The surface this nanobody covered was a patchwork of helices, strands and loops, where exposed hydrophobic side chains lay among several arginines. It belonged to a TNase-like domain-containing protein from Aminivibrio sp.

Here is the target: MEEAARSGAGLWSRSENRIFNPSQVWSEATVLAGSFVTVRMTLERVEERGRRILLSQGRLTVTAYRNSRTEALLGLRKGDRVTVRGKLVLSPRGCEIPVASFLQVSRDSDG

And here is the starting nanobody: EVQLVESGGGLVQAGESLRLSCAASGSTSNIYYIGWYRQPPGKQREGVAAILKDGELVYAESVKGRFAISKANAKNTVYLQMNSLRPEDTAVYYCKVYKRGRDYWGQGTQVTVSS

Backbone model:
């Protein structure tokens, strides 16, 4: 239990429930690296490069190896608002969230 | 158009089981996947389990080994068997169909797991 060590349960609860945008993820990247995060983003690019699917806004890229569990991600389009859940990984050029399935990415808009 | 109706939610104690059903109707051909999402209190909606059109099953890590998704082919009905329930499984559970780039959602069914 780390409640007492961290301004109480509120801090842990707030962090666990916090929804980041890509600029917030970038600004806190060193603290967030290795942590499971929830990010709401508006896609600027949906790309397939080799066997990789890339969904990006700013310096944040959601990456997936293309397979049956991730192929549905290619149905997302530029301008879609999505919520992504996954582990944050740093790189010299930005932040990545590798995902293993479409269950980690949910479109916020109707449709 | 696809219409989805969930059922089977309720109040249960930790460790118990519950089975959710989702009946799909309307234009149900060419569905890419059908599955379950949940929204815990005060949190974002998250994926739980899904069946792909080729029959492959996909699960979130937090439910693997405890939840099982299945489909009754004759009825366009999808089930979520939830075993070994925990208080953190408390959420509104939504059925979802993904078809031709569009999401179709049910109304949701409440599952509450007391300790």
């Amino acid at each position: 239990m780390e409640e007492a060590a961290r301004s109480g349960a509120g801090l842990w609860s707030r962090s666990e429930n916090r929804i980041f945008n890509p600029s917030q993820v970038w600004s806190e990247a060193t603290v967030l690296a290795g942590s499971f995060v929830t990010v709401r983003m508006t896609l600027e690019r949906v790309e397939e490069r080799g066997r990789r699917i890339l969904l990006s806004q700013g310096r944040l890229t959601v990456t997936a190896y293309r397979n049956s569990r991730t192929e549905a991600l290619l149905g997302l389009r530029k301008g879609d608002r999505v919520t992504v859940r996954g582990k944050l990984v740093l790189s010299p050029r930005g932040c990545e969230i590798p995902v293993a399935s479409f269950l980690q990415v949910s479109r916020d808009s109707d449709g | 158009e696809v219409q989805l109706v969930e059922s089977g939610g309720g109040l249960v104690q930790a460790g118990e089981s519950l089975r959710l059903s989702c009946a799909a109707s309307g234009s149900t051909s060419n569905i890419y996947y059908i599955g379950w999402y949940r929204q815990p209190p005060g949190k974002q909606r998250e994926g739980v389990a899904a069946i792909l059109k080729d029959g492959e099953l996909v699960y979130a890590e937090s439910v693997k080994g405890r939840f099982a998704i299945s489909k009754a082919n004759a009825k366009n009905t999808v089930y979520l068997q939830m075993n070994s329930l925990r208080p953190e499984d408390t959420a509104v559970y939504y059925c979802k169909v993904y078809k031709r780039g569009r999401d179709y959602w049910g109304q949701g069914t409440q599952v509450t797991v007391s300790s």

Nothing was measured at the bench, so every structure and outcome you will meet came from a computer prediction. Residues are numbered sequentially along each chain, with no antibody scheme. Each variant was made from, and compared with, the best design so far, which I'll call the working design.

## L57→I in CDR2

For the L57→I variant, the predicted strength of binding persisted. The binder's leucine only grazed target R69, and isoleucine did the same. Elsewhere, binder Q44 stopped resting on target I19, and binder G101 lost its backbone hydrogen bond to target R107, at no evident cost. The starting nanobody remained the working design.

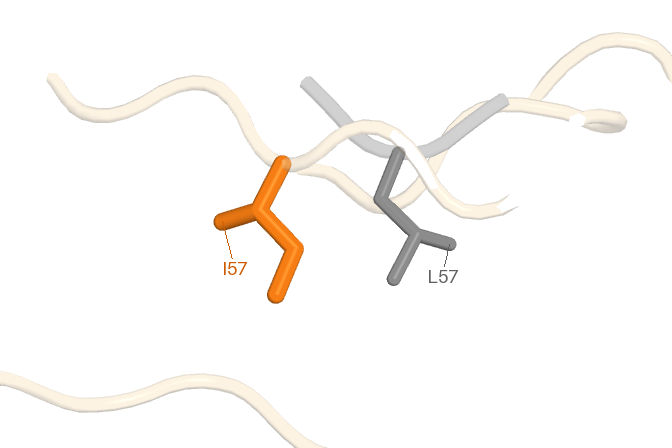
Here is L57→I, with the old side chain gray and the new one orange; target residues would be blue, but none is near enough to draw. Only one of the repeated predictions is pictured each time, with dashes for its possible hydrogen bonds; the text counts only contacts that most of the models share.

## V58→A in CDR2

After V58→A, the binder was predicted to hold the target far more loosely than the working design did. Valine had sat against target L103, and with alanine no reliable bound arrangement emerged. Trimming two methyl groups probably left that hydrophobic spot poorly covered. Valine stayed.

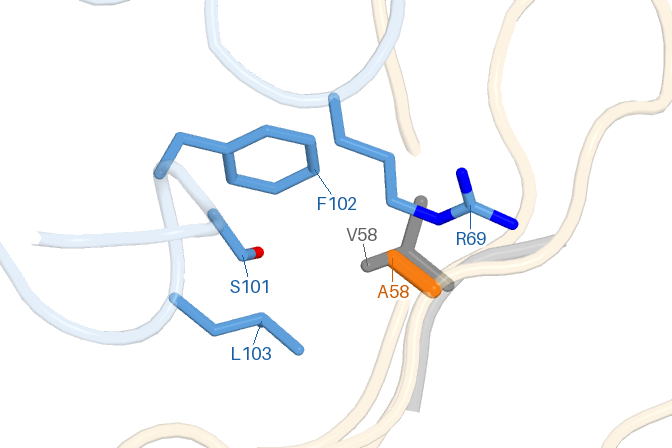
V58→A is shown beside target R69, S101, F102 and L103.

## Y33→T in CDR1

What Y33→T did, basically, was sharply reduce predicted binding. The binder's tyrosine had lain against target A72 and F102, both in helices, while the threonine version could not be placed with confidence. A short, branched side chain presumably could not span what the ring had covered, and the mutation was dropped.

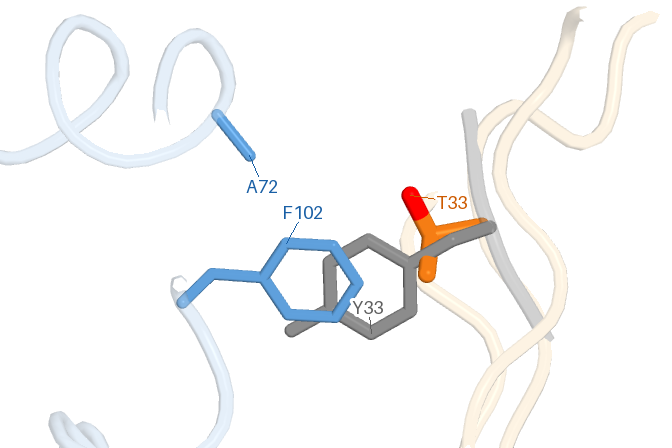
Y33→T is laid onto the earlier design's pose, near target A72 and F102.

## Y33→A, K99→A and D103→P

For the variant combining Y33→A in CDR1 with K99→A and D103→P in CDR3, computed binding strength shrank greatly. Binder K99 had no stable partner, but the other mutations removed the ring against target A72 and F102 and the salt bridge to target R107. The complex became uncertain, and we cannot divide the blame from this variant alone. None was kept.

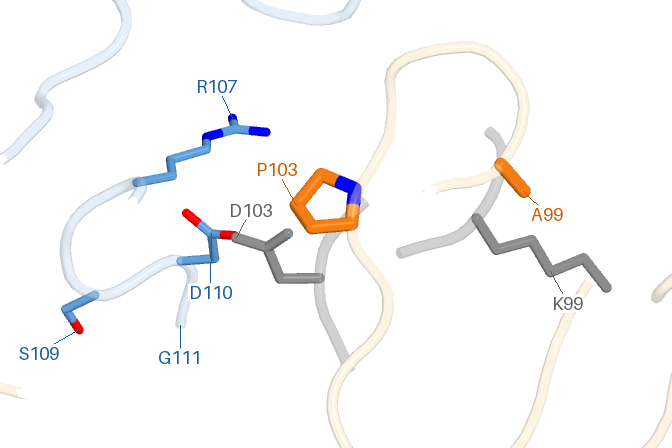
D103→P and K99→A appear with target R107, S109, D110 and G111.

## D103→G in CDR3

After D103→G, the modelled grip on the target was much looser than the working design's. The binder's aspartate had paired with R107 on a target strand, and glycine gave no convincing complex. Losing the charge pair is a likely cause, though a floppier loop may have contributed. Aspartate was retained.

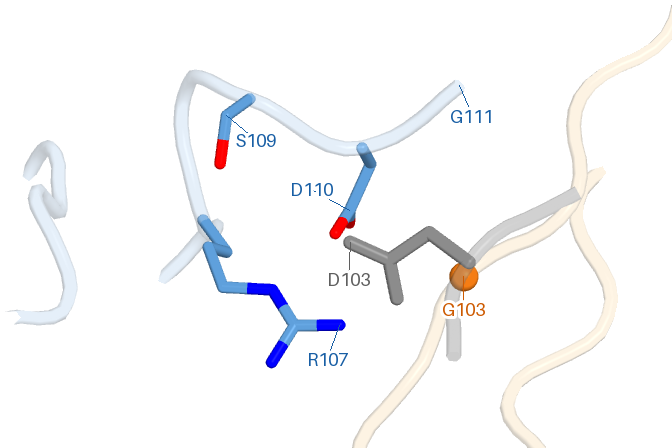
D103→G is drawn near target R107, S109, D110 and G111.

## E56→R in CDR2

E56→R cut predicted binding severely. The binder's glutamate had hydrogen-bonded to target S68 and both leaned on and formed a salt bridge with target R69. Arginine would bring a positive charge toward an already positive loop, which may be why no dependable pose appeared. It was set aside.

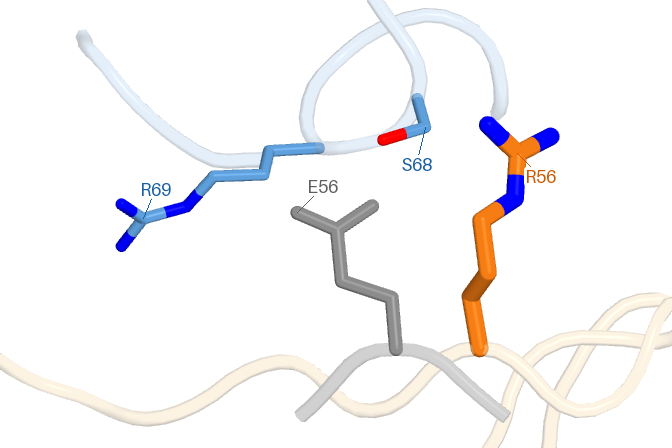
E56→R is shown with target S68 and R69.

## Y98→A in CDR3

For the Y98→A variant, the expected strength of binding fell steeply. Tyrosine had rested on target A72, and without it the binder's placement became doubtful. Alanine on the target offers very little reach, so the binder probably had to supply the bulk. Y98 stayed.

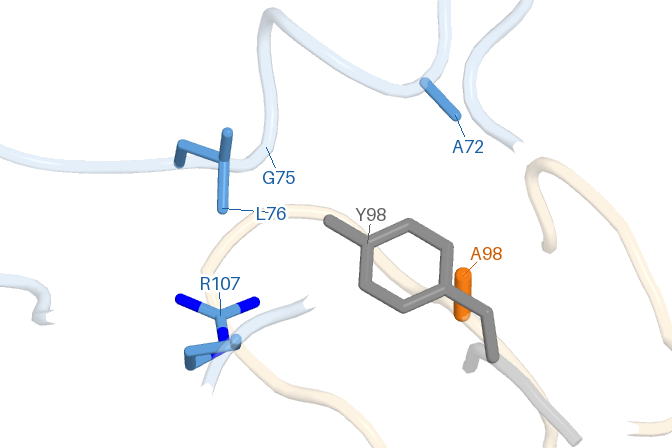
Y98→A appears among target A72, G75, L76 and R107.

## R102→E in CDR3

After R102→E, the binder was predicted to hold on about as tightly as the working design did. Its arginine had merely brushed target R107, and glutamate found no lasting partner. You might expect an acid near an arginine to help, but no steady salt bridge formed, and the mutation was not adopted.

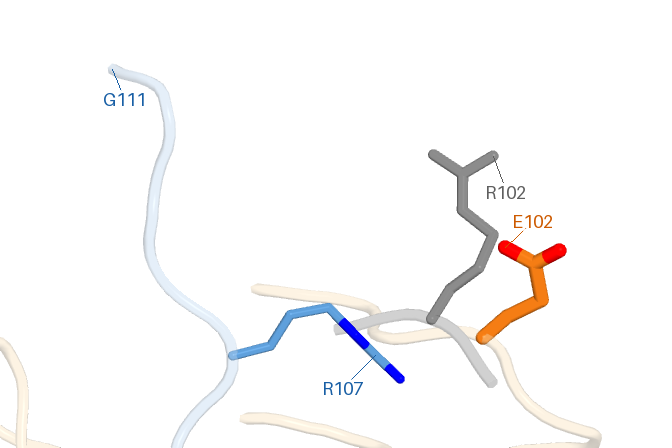
R102→E is drawn with target R107 and G111.

## Y98→F in CDR3

What Y98→F did was reduce modelled binding, though less drastically than alanine had. Phenylalanine only skimmed target A72, where tyrosine had made firm contact. The two differ by a hydroxyl, so that group may have added a polar interaction or helped seat the ring. The working design kept tyrosine.

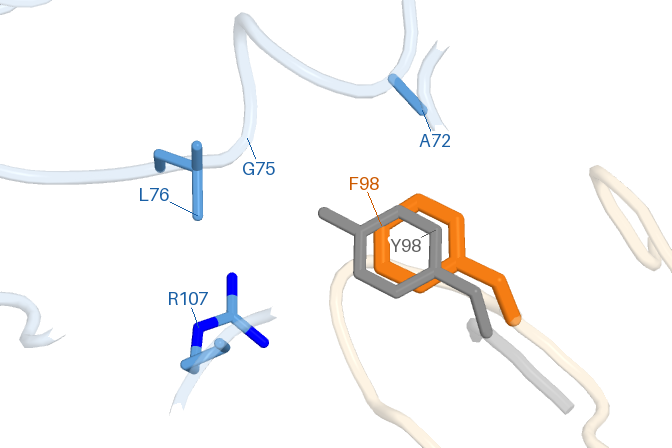
Y98→F is shown near target A72, G75, L76 and R107.

## Y33→F, L52→N and R102→E

With Y33→F, L52→N and R102→E, one in each CDR, predicted binding strength shrank dramatically. Binder L52 had nestled against target S68 and F102, a job a polar amide might do badly, and binder position 33 lost its hydroxyl. No trustworthy complex resulted. R102→E had been harmless alone, which casts suspicion on the other two without separating them. All were discarded.

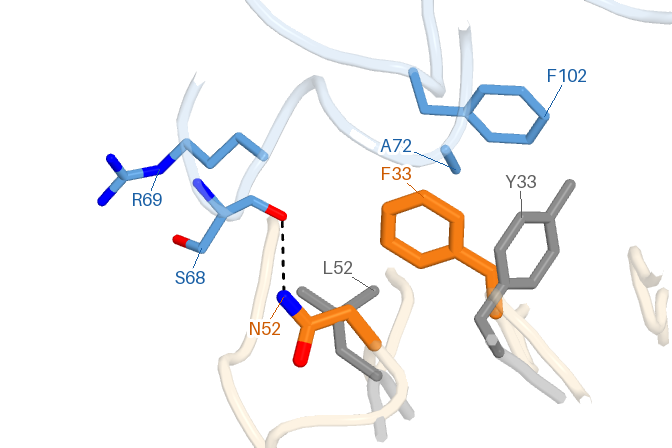
Y33→F and L52→N appear with target S68, R69, A72 and F102.

## Y33→W, L52→F and Y104→H

After Y33→W, L52→F and Y104→H, the computed hold was far weaker than the working design's. Binder Y33 and L52 had both touched target F102, so enlarging them together may have crowded it, while Y104 in CDR3 had no regular contact. With no reliable pose, crowding remained a guess. The set was dropped.

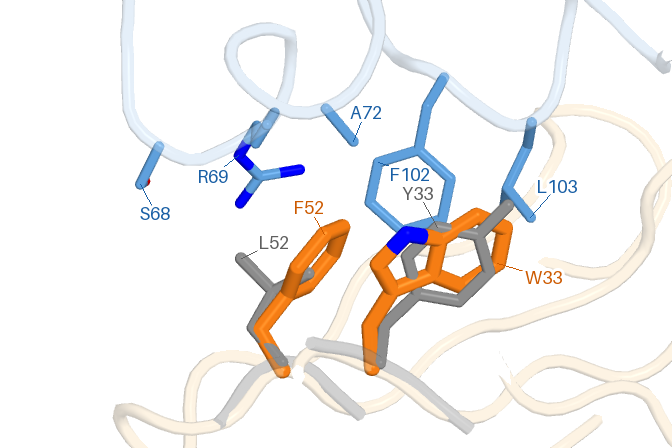
L52→F and Y33→W are laid onto the earlier pose, beside target S68, R69, A72, F102 and L103.

## Y59→M in CDR2

What Y59→M did, basically, was boost predicted binding. The binder's tyrosine had made only glancing contact with target L103, and so did methionine, so the contacts don't explain the gain. This variant became the working design.

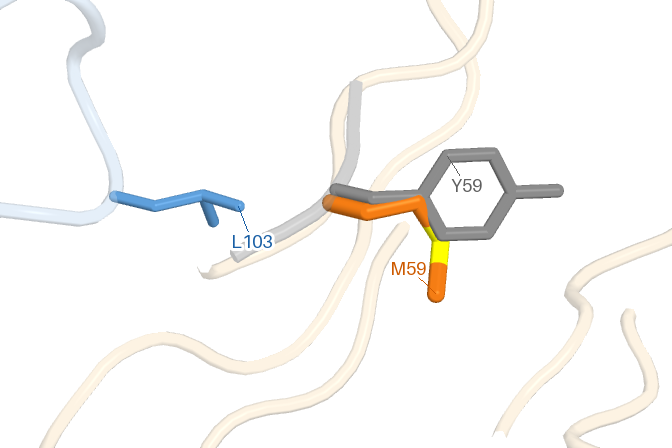
Y59→M is drawn next to target L103.

## Y33→L, L52→F and Y98→K

For the variant carrying Y33→L, L52→F and Y98→K, modelled binding strength dropped a long way. In the working design, Y33 met target F102, L52 met target S68 and F102, and Y98 met target A72. Reshaping all three CDRs probably spoiled that fit, and no credible complex remained to single out a cause. None was carried forward.

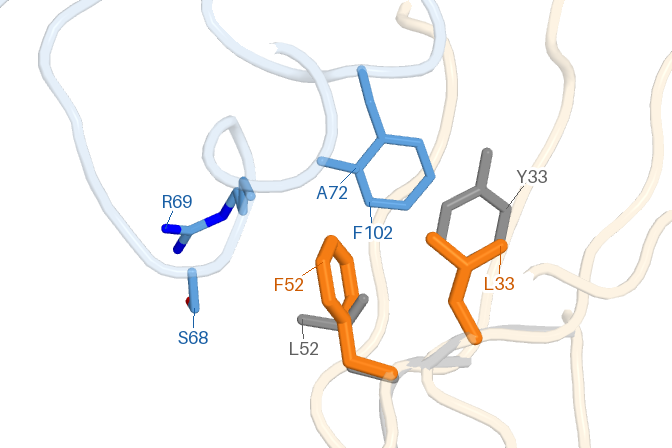
L52→F and Y33→L are overlaid on the earlier pose, with target S68, R69, A72 and F102.

## G101→K in CDR3

After G101→K, the binder was predicted to hold the target more tightly than the working design did. Glycine had hardly reached target R107, whereas lysine lay against G75 in a target helix. Binder Y32 also gained a hydrogen bond to the backbone of target S68 and a contact with target E71. Lysine's long chain plausibly covered the open surface that a glycine leaves on a helix. K101 joined M59 in the working design.

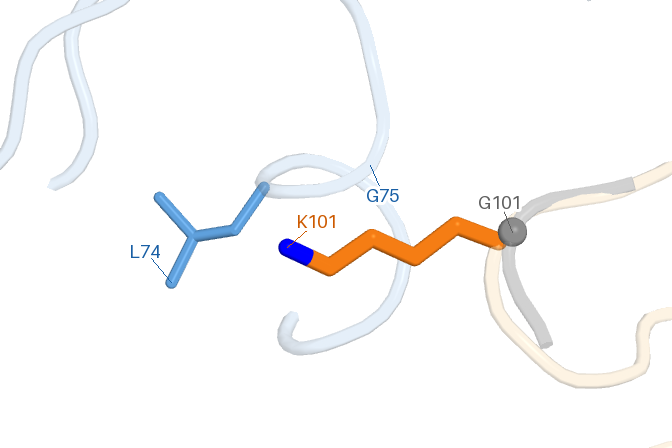
G101→K is shown with target L74 and G75.

## D103→P in CDR3

D103→P, now on its own, greatly reduced expected binding. The salt bridge to target R107 was no longer possible, and the binder found no convincing position. Rigid proline and flexible glycine had now both failed here, which points to the missing carboxylate as the shared cause. D103 stayed.

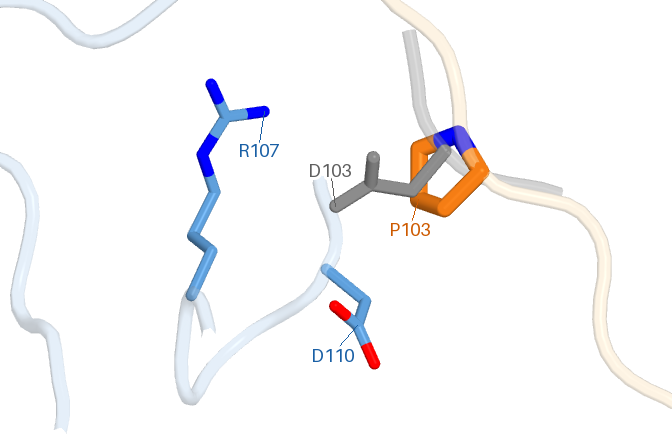
D103→P appears near target R107 and D110.

## E56→R with M59 and K101 present

For this E56→R variant, the predicted strength of binding shrank again, though less severely. Arginine kept the hydrogen bond to target S68 but gave up the packing and salt bridge with target R69. Binder Y32 lost its contacts with target S68 and E71, and binder Y98 lost a hydrogen bond to the backbone of target A72. Charge seemed to matter in both settings, and glutamate was kept.

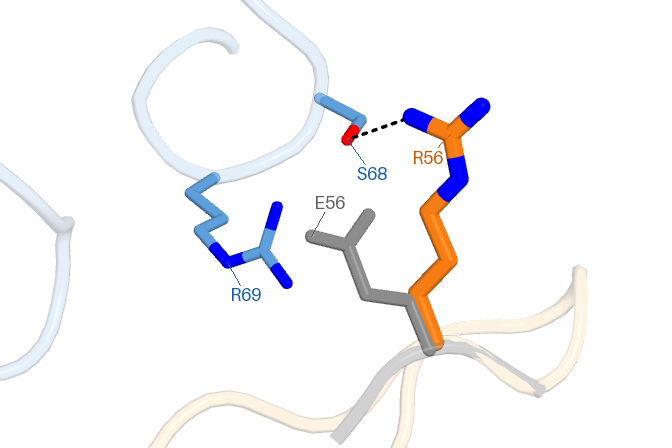
E56→R is drawn beside target S68 and R69.

## Y32→V, I34→M and V58→I

After Y32→V and I34→M in CDR1 and V58→I in CDR2, the modelled hold was tighter than the working design's. Binder position 32 gave up its contacts with target S68 and E71, and position 34 had no consistent contact either way. Binder V58 had by now been touching target R69, F102 and L103, and isoleucine kept these while adding S101. Its extra carbon may have filled the site better, but no variant tested that alone. All three entered the working design.

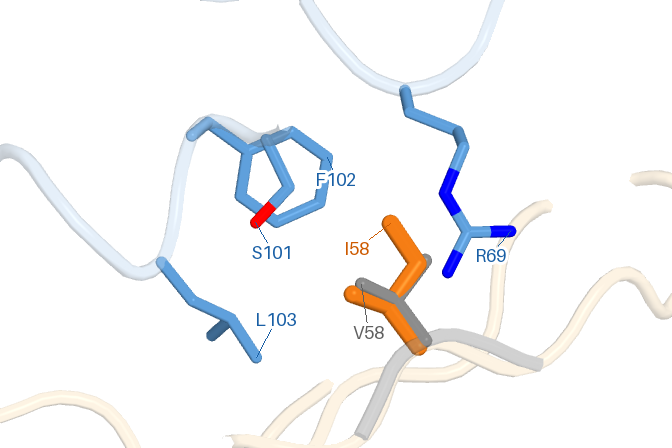
V58→I appears among target R69, S101, F102 and L103.

## A50→L in CDR2

What A50→L did was weaken predicted binding drastically. The binder's small alanine already touched target F102, and the leucine version yielded no dependable complex. A larger hydrophobic group might seem suited to a phenylalanine, but there was probably no room for it. Alanine remained.

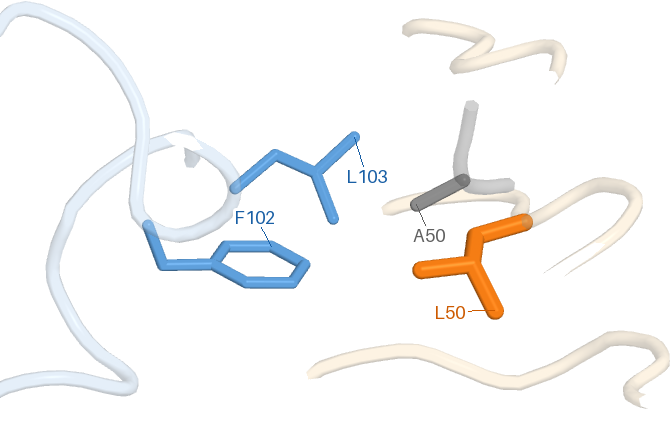
A50→L is shown with target F102 and L103.

## Y98→A revisited

For this Y98→A variant, computed binding strength again shrank sharply. Alanine made no lasting contact where tyrosine had met target A72. Binder K101 also came off target G75, and binder Q44 lost its hydrogen bond to target R40, suggesting that the tyrosine helped position the wider interface. The mutation was rejected.

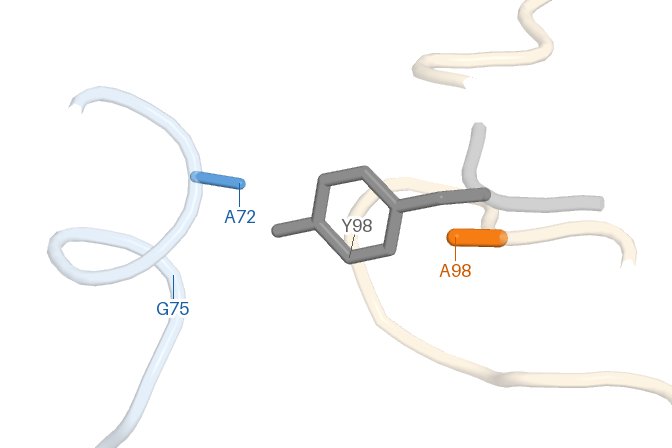
Y98→A is drawn near target A72 and G75.

## What this target wanted

The best design overall carried Y32→V, I34→M, V58→I, Y59→M and G101→K. It was predicted to bind far better than the starting nanobody, with a confidently modelled interface.

Here is its sequence: EVQLVESGGGLVQAGESLRLSCAASGSTSNIVYMGWYRQPPGKQREGVAAILKDGELIMAESVKGRFAISKANAKNTVYLQMNSLRPEDTAVYYCKVYKRKRDYWGQGTQVTVSS

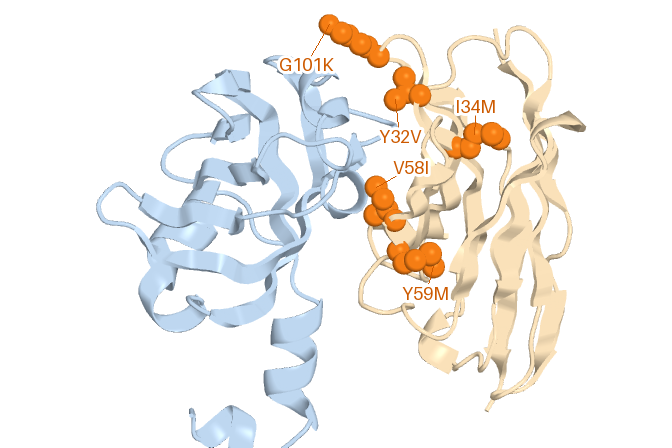
The whole final complex shows the target in pale blue and the binder in pale orange, with side chains that differ from the start as orange spheres.

So what did the predictions favor? Around target A72, F102 and L103, they favored closely fitted hydrophobic and aromatic side chains on the binder: tyrosine at 33, small alanine at 50, leucine at 52, valine or isoleucine at 58, and tyrosine, hydroxyl included, at 98. The case for L52 rested on its contacts and on combined mutations only.

Opposite the target's arginines, they favored acids, with binder E56 meeting R69 and binder D103 meeting R107. The binder's framework followed the same pattern, with E46 pairing with target R85 and Y37 covering target L103, while its residues 43 to 45 added hydrogen bonds, though none of these was varied. Lysine at binder position 101 helped, apparently by reaching target G75, and methionine at 59 helped for reasons unseen. Binder positions 57 and 102 each tolerated the one substitution tried.

The things to avoid, by these predictions, were removing or reversing the binder's acids at 56 and 103, shrinking its side chains at 33, 58 or 98, and adding bulk at 50.